Remodelling a nanobody against a fungal stress-response A/B barrel protein

The target was a stress-response A/B barrel domain-containing protein from Sordariomycetes, possibly one domain of a longer chain.

Target sequence: MAFTRIGLIALADDVKRDEAITRFSNFANDCKKEDGQTYIVASKASKCQVLTDVPGSQPWTVVYEITFANEADMEYYQTKDPIYQELMRQAAEGKATGFIAVSATGF

Starting nanobody (VHH) sequence: QVQLVESGGGLVQAGGSLRLSCAASGFTFRLNVMAWYRQAPGKEREWVAAIMNDGDSTKYADSVKGRFTISRDNAKNTVYLQMNSLKPEDTAVYYCYVLQPRPYWGQGTQVTVSA

The two are predicted to dock like this:
Amino acid sequence: MAFTRIGLIALADDVKRDEAITRFSNFANDCKKEDGQTYIVASKASKCQVLTDVPGSQPWTVVYEITFANEADMEYYQTKDPIYQELMRQAAEGKATGFIAVSATGF
Amino acid sequence: QVQLVESGGGLVQAGGSLRLSCAASGFTFRLNVMAWYRQAPGKEREWVAAIMNDGDSTKYADSVKGRFTISRDNAKNTVYLQMNSLKPEDTAVYYCYVLQPRPYWGQGTQVTVSA
């Protein structure tokens, strides 16, 4: 059963936005487990435009989609993958002003 | 509701140590990067340290490297900042921080380092 992770990031700086799009688009090739094997089935990212603006929403500029073969691989991504951990560290340093992710099965 | 509550601040002489704590609730703590910021009087809030949700990956501002250690306890939803070899320029209000989905800050805890 495939798990799809969809996320939004608020990056106002165009250079940082485009770098994030490139990084997230390459996760299927770049993200590896400790044995050096890839585990992400597919990944893609793009610029996005906010269509509905409600209180508490952020000025989202990046959308991404990552497909995992199972829930254990998504858990590895969230808690162990060094590439993802470094990007989240950069967001926590103030390079992003918004970050949210959801997951779904059958997507 | 995201809530971040800092504690452990106080007055200490230069060269001394303090340990700050931040109790967190209202979000999935184990899946989020946690950070500390500080704000000295009359200055902008600045980033100090971050710790990844893997518990091992940390990063520090150059001004505190080697002196401060960030850590977390996911079972207690708590992040810590061990501050050693304190200097007067470390005097600031220290804030716990999470981005979920937007920046959230605690109320802060005052650290005052006397010469």

Numbering runs sequentially along each chain, without an antibody scheme. The site covered a helical face of the target between E75 and E93, the strand from T97 to I100, and loop residues including Q58 and W60. Nothing was measured in the lab: every structure and every outcome was computed. Swaps always name binder residues, and each trial was built on the running best and compared with it.

The first trial was L99N+P101G, in CDR3. The binder's L99 lay against the target's A91 and A96 through F99, while P101 rested on the target's W60 and I100 and made a backbone hydrogen bond with its F99. Under this pair, predicted affinity fell, and the starting design stayed. No reliable binding pose emerged. Lost nonpolar packing and a floppier loop were both plausible causes, but the two swaps could not be separated.

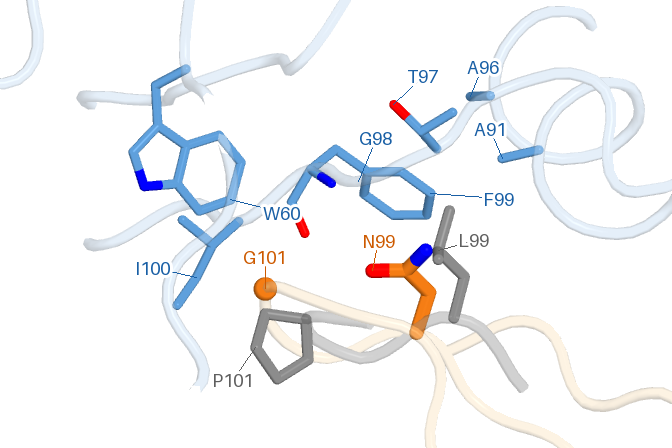
L99N+P101G beside the target's W60, A91 and A96 through I100, with old side chains gray, new ones orange and target residues blue. The close-ups each come from a single predicted structure, whose polar contacts are dashed; the discussion ignores those that don't recur across predictions.

Next came N53S, in CDR2, where the asparagine hydrogen-bonded to the target's Q85 and the backbone of its Q78. The swap appeared inconsequential for predicted binding and was not kept. Serine held both bonds and added a backbone hydrogen bond to Q85, so the smaller polar residue seemed to do much the same job.

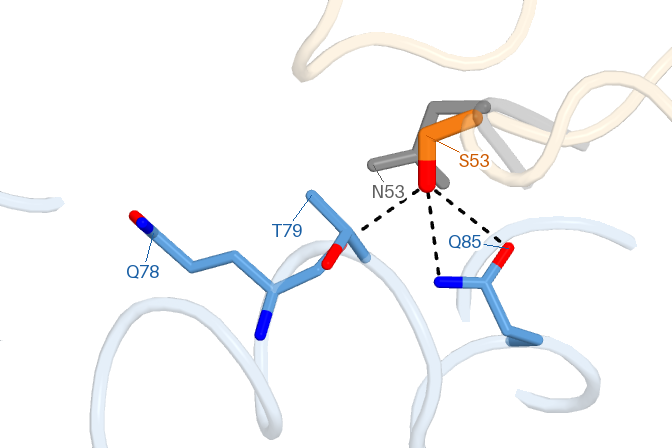
N53S with the target's Q78, T79 and Q85.

N53V replaced the same hydrogen-bonding asparagine with a nonpolar residue. It yielded a binder predicted to grip about as firmly as the running best, and was set aside. Valine gave up both bonds and leaned on the target's T79, while the binder's M52 lost contact with the target's M88. Either the new packing compensated or those bonds had been worth little.

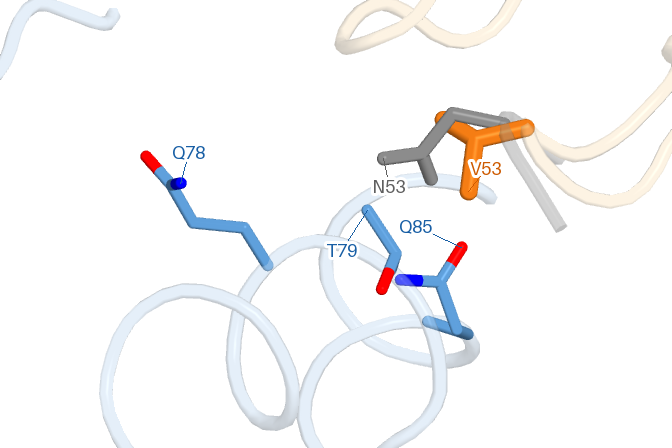
N53V with the target's Q78, T79 and Q85.

P101F put an aromatic ring in place of the proline that sat on the target's W60 and I100. The predicted outcome was a gain of affinity, and this became the running best. Phenylalanine packed against the target's S57 and W60 and kept the backbone bond to its F99, and the binder's Q100 gained a backbone bond to F99 too. Contacts with the target's I100, Q78, M88 and Q58 were lost at various binder positions. Better backbone pairing along the strand, together with the ring against tryptophan, probably outweighed them.

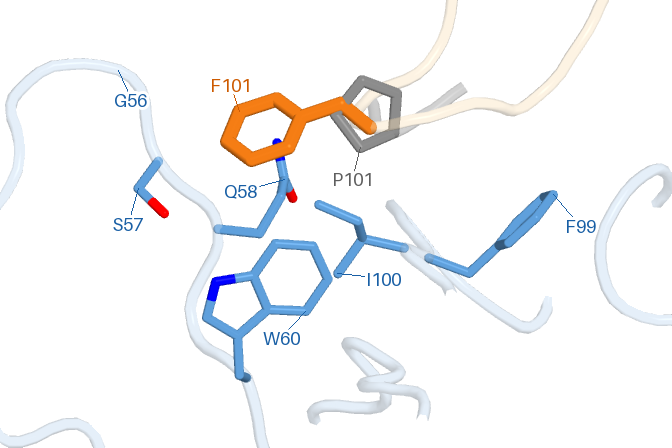
P101F with the target's G56, S57, Q58, W60, F99 and I100.

M52G+N53S followed. The binder's M52 lay on the target's Q85 and R89, and N53 bonded to the backbone of its Q78. With both swaps in place, the complex was expected to be more stable, and they were carried forward. Glycine only grazed Q85, serine made two hydrogen bonds to it, and the binder's V33 came away from the target's A92. Removing the methionine may have let CDR2 settle against the helix, although M52G was never tested alone.

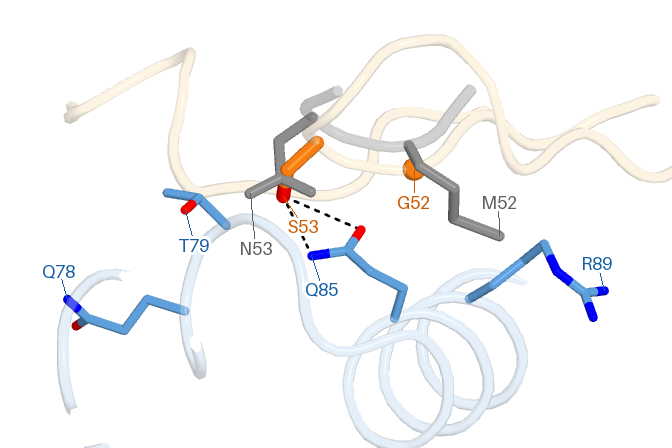
M52G+N53S with the target's Q78, T79, Q85 and R89.

L99F enlarged the leucine lodged between the target's A91 and the stretch from A96 to F99. Predicted affinity dropped sharply, the swap was discarded, and no dependable pose remained. Phenylalanine is also hydrophobic, so the likely difficulty was fitting a wide, rigid ring into that space.

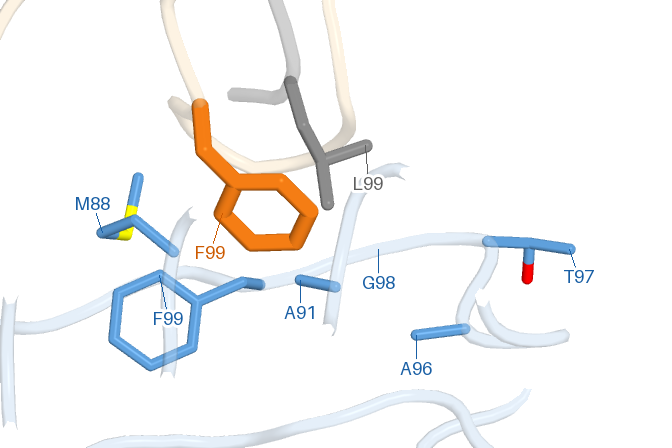
L99F with the target's M88, A91 and A96 through F99.

F101G removed the ring lying on the target's S57 and W60. It appeared detrimental to predicted binding and was dropped. Glycine kept its backbone bond to the target's F99, but the packing vanished, as did the bond from the binder's Q100; the binder's R102 regained contact with the target's Q58. A side chain here seemed useful both for covering W60 and for steadying the neighbouring backbone.

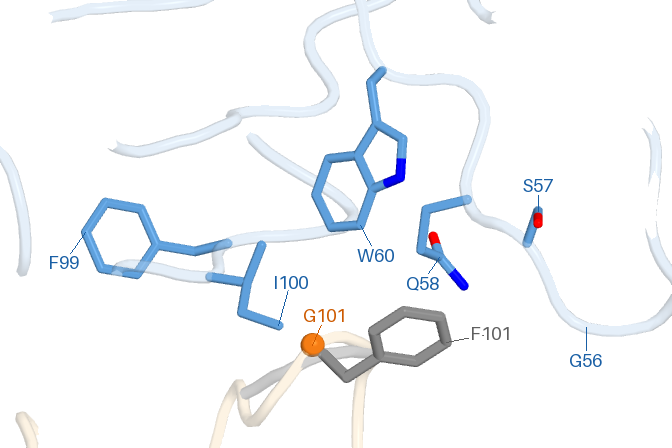
F101G with the target's G56, S57, Q58, W60, F99 and I100.

S57G changed a serine in the binder's CDR2 that only brushed the target's R89. The resulting binder was predicted to grip more firmly and became the running best. Glycine made a backbone hydrogen bond to R89. With no side chain and more conformational freedom, it presumably let the main chain turn toward the arginine.

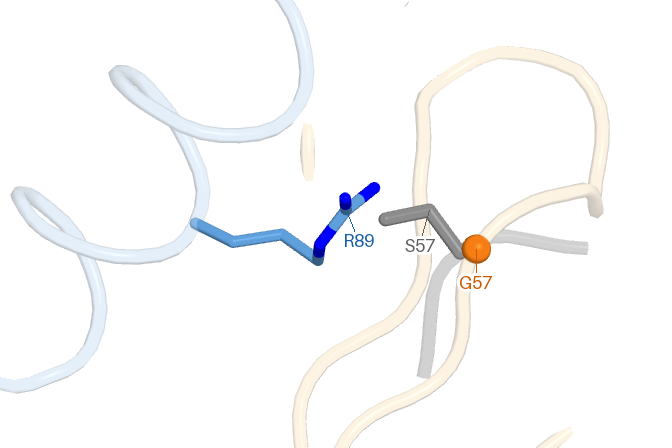
S57G with the target's R89.

L99S put a small polar residue in place of the leucine against the target's A91 and A96 through F99. The predicted outcome was a large loss of affinity, and leucine stayed. The model found no convincing pose. Taken with the asparagine and phenylalanine variants, this suggested that the spot needed both nonpolar character and roughly leucine's shape.

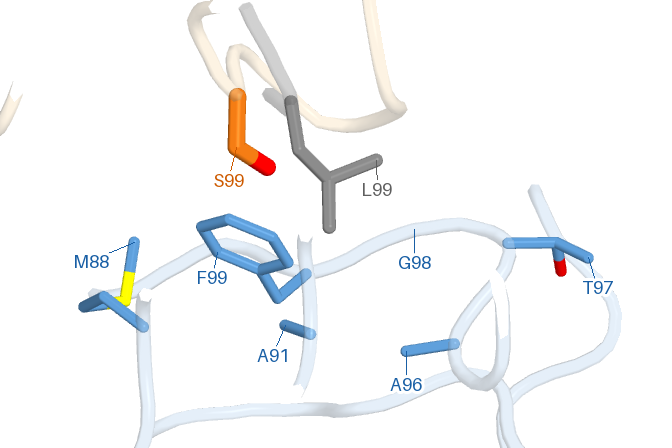
L99S with the target's M88, A91 and A96 through F99.

Then came D56N+Y97M+F101E+R102K. The binder's D56 skimmed the target's R89, Y97 rested on its A92, F101 covered its W60, and R102 lightly touched its Q58, T97 and G98. With these swaps the modelled complex was more stable, and all four were kept. Asparagine and lysine remained peripheral, and methionine still sat on A92. E101 packed on W60 and I100, retained the backbone bond to the target's F99 and added one to its Q58, while the binder's P103 eased off the target's T97. Glutamate's methylene groups could apparently provide packing without a ring, but no single swap could be credited with the gain.

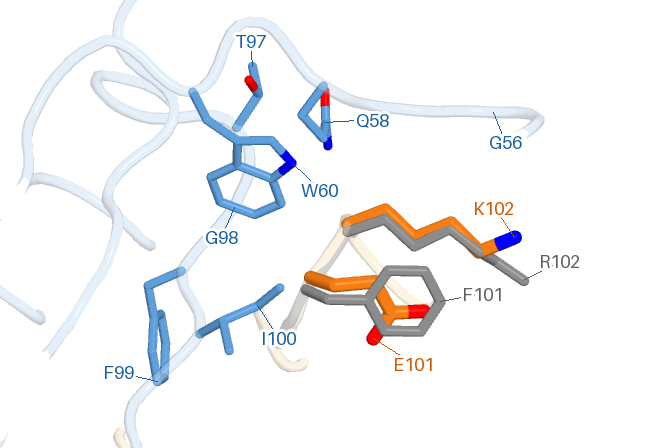
F101E+R102K with the target's G56, Q58, W60 and T97 through I100.

P103A altered a proline in only glancing contact with the target's Q58 and T97. Predicted affinity hardly moved, and the running best stood. Alanine just brushed T97, as suited a position at the rim that seemed to contribute little.

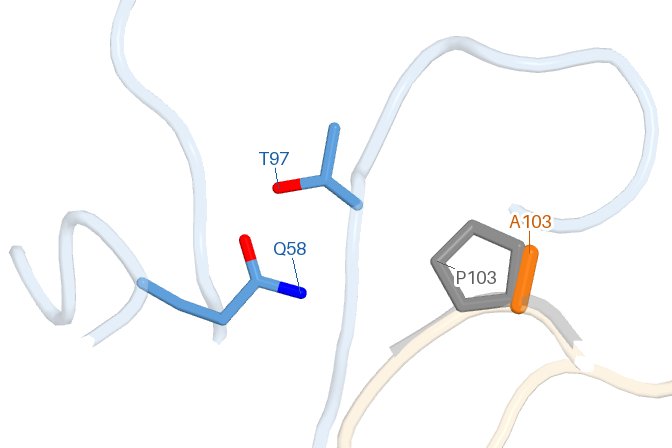
P103A with the target's Q58 and T97.

L31V+G52Q+S53G+D54N reworked the side facing the helices. The binder's L31 lay on the target's Q78, G52 grazed its Q85 and R89, S53 bonded twice to its Q85, and D54 formed a salt bridge with its K80. The set appeared strongly detrimental to predicted binding and was rejected. Valine still reached Q78, glutamine packed on Q85, glycine kept only the backbone bond to Q85, and asparagine bonded to the target's T79 backbone in place of the salt bridge. The binder's V33 regained the target's A92, but its K59 lost a salt bridge to the target's E86 and lay against the like-charged R89. Poorer charge pairing was a reasonable explanation, perhaps worsened by renewed bulk at binder position 52.

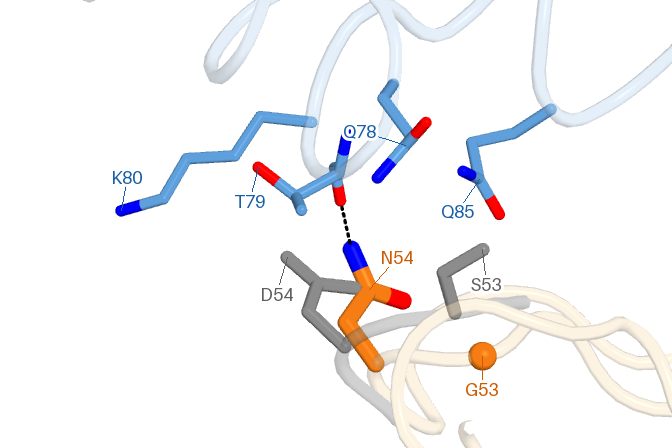
S53G+D54N with the target's Q78, T79, K80 and Q85.

G52F+Q100A+E101G+K102G touched two loops. The binder's G52 sat close to the target's Q85 and R89, Q100 and E101 paired with the backbone of its F99, E101 also engaged its Q58, W60 and I100, and K102 was peripheral. This binder was predicted to grip far less firmly and was not kept. It had no trustworthy pose. The ring could have crowded the helix, or consecutive glycines could have loosened CDR3.

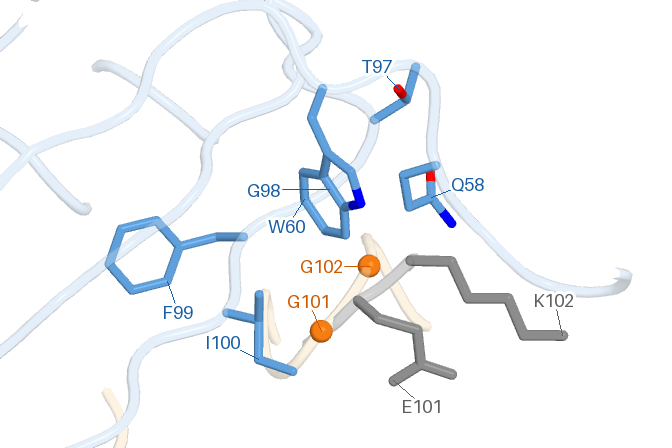
E101G+K102G with the target's Q58, W60 and T97 through I100.

In V33A+D54A+M97Y+Q100D, the outgoing valine packed on the target's M88 and R89, the aspartate paired with its K80, the methionine lay on its A92, and the glutamine bonded to its F99 backbone. The predicted outcome was a steep loss of affinity, leaving the running best unchanged. The binder could not be placed reliably. Tyrosine had been workable at position 97 earlier, so suspicion fell more on the other swaps, including the loss of valine's packing and of the salt bridge.

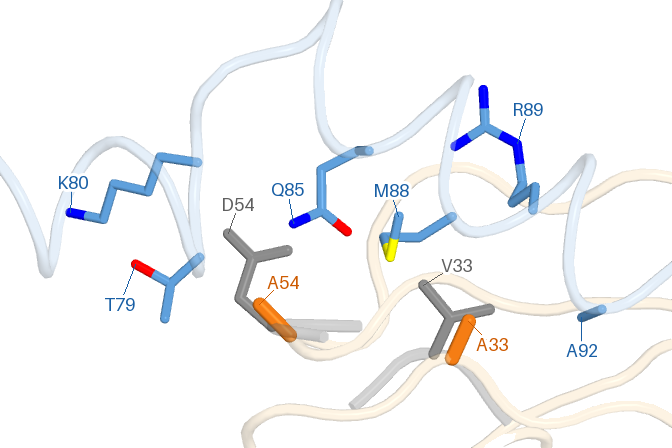
V33A+D54A with the target's T79, K80, Q85, M88, R89 and A92.

N32L changed a CDR1 asparagine that scarcely reached the target's F99. With leucine there, the complex was expected to be about as stable as before, and the swap was not adopted. Leucine packed on F99, but the binder's K59 lost its salt bridge to the target's E86. The two effects may have cancelled.

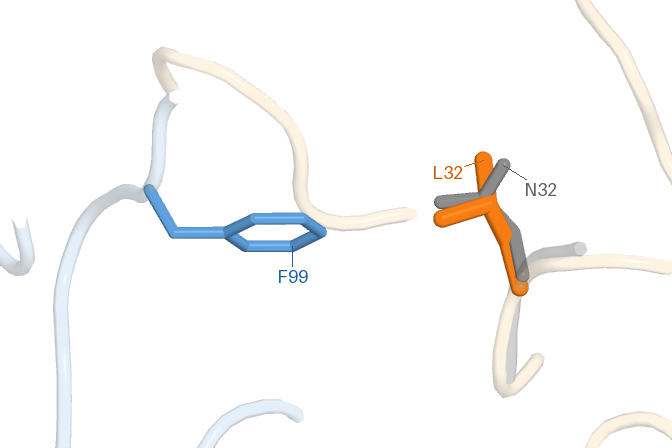
N32L with the target's F99.

A50S+S53Q+L99F+P103D came next. The binder's A50 packed on the target's R89, S53 bonded to its Q85, L99 lay against its A91 and T97 through F99, and P103 was at the rim. Under this set, predicted affinity fell a long way, no credible pose emerged, and the swaps were dropped. L99F had been similarly damaging alone and might have sufficed, so little could be learned about the others.

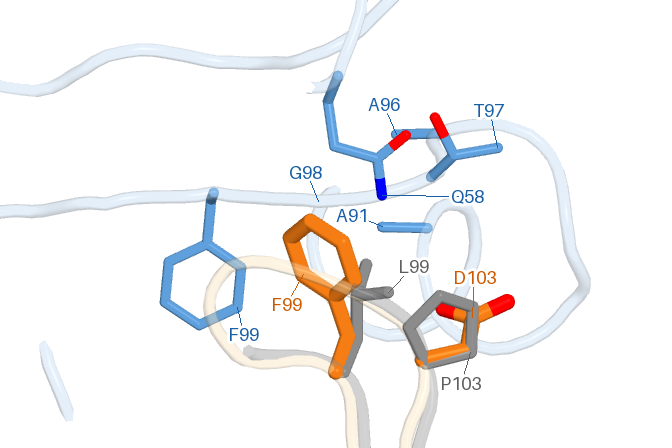
L99F+P103D laid onto the earlier design's pose, with the target's Q58, A91 and A96 through F99.

V33A+Q100N shortened the valine on the target's M88 and R89 and the glutamine whose backbone paired with its F99. The pair appeared highly detrimental to predicted binding and was not kept. A33 touched M88 but no longer R89, and N100 preserved the backbone bond. The binder's A35 gained contact with the target's A92, while its D54 lost the salt bridge to K80. The smaller residue at 33 may have let the binder shift on the helices, though these modest changes did not fully explain so large a drop, and neither swap was tested alone.

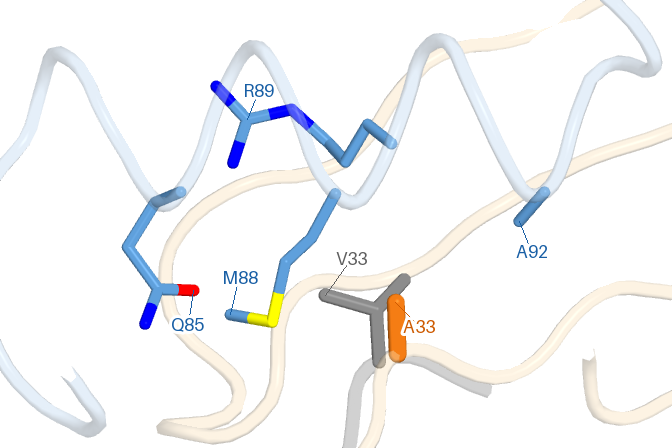
V33A with the target's Q85, M88, R89 and A92.

The best design overall was the one reached in the tenth trial, differing from the start by M52G+N53S+D56N+S57G+Y97M+P101E+R102K. It was predicted to bind far better than the starting nanobody, with a confidently modelled interface.

Final sequence: QVQLVESGGGLVQAGGSLRLSCAASGFTFRLNVMAWYRQAPGKEREWVAAIGSDGNGTKYADSVKGRFTISRDNAKNTVYLQMNSLKPEDTAVYYCMVLQEKPYWGQGTQVTVSA

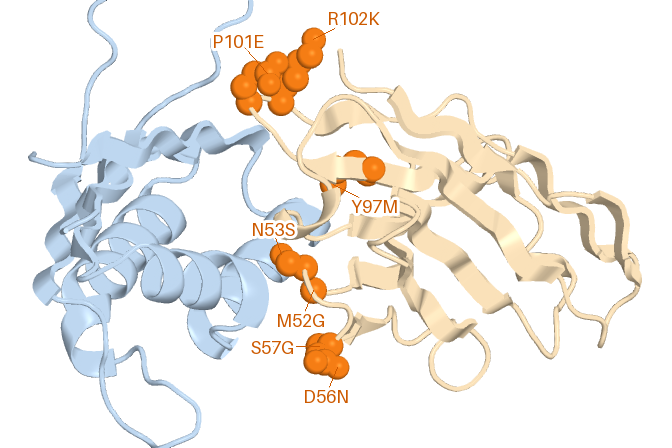
The whole final complex, with the target pale blue, the binder pale orange and side chains that differ from the start as orange spheres.

The predictions favored a binder that paired its CDR3 backbone with the target's F99, through positions 100 and 101, and set a leucine at 99 between the target's A91 and the strand. Position 101 did best with a side chain able to cover the target's W60, as phenylalanine and glutamate both did. Against the helices, they favored a compact CDR2, with glycine at 52 and at 57, where the backbone could bond to the target's R89. Serine at 53 served for the target's Q85, although that position had tolerated asparagine and valine early on.

The best model also kept binder V33 on the target's M88 and R89, framework Y37 bonded to the target's backbone from A92 to G94, and W47 against its E93. Salt bridges ran from binder R30 to target E75, D54 to K80, and K59 to E86 and E93, though none was tested in isolation. The clearest things to avoid were a small polar or an aromatic residue at binder position 99 and glycine at 101. On weaker evidence from combined swaps, the predictions also argued against bulk at 52, shrinking V33, altering Q100 and removing the charge at 54.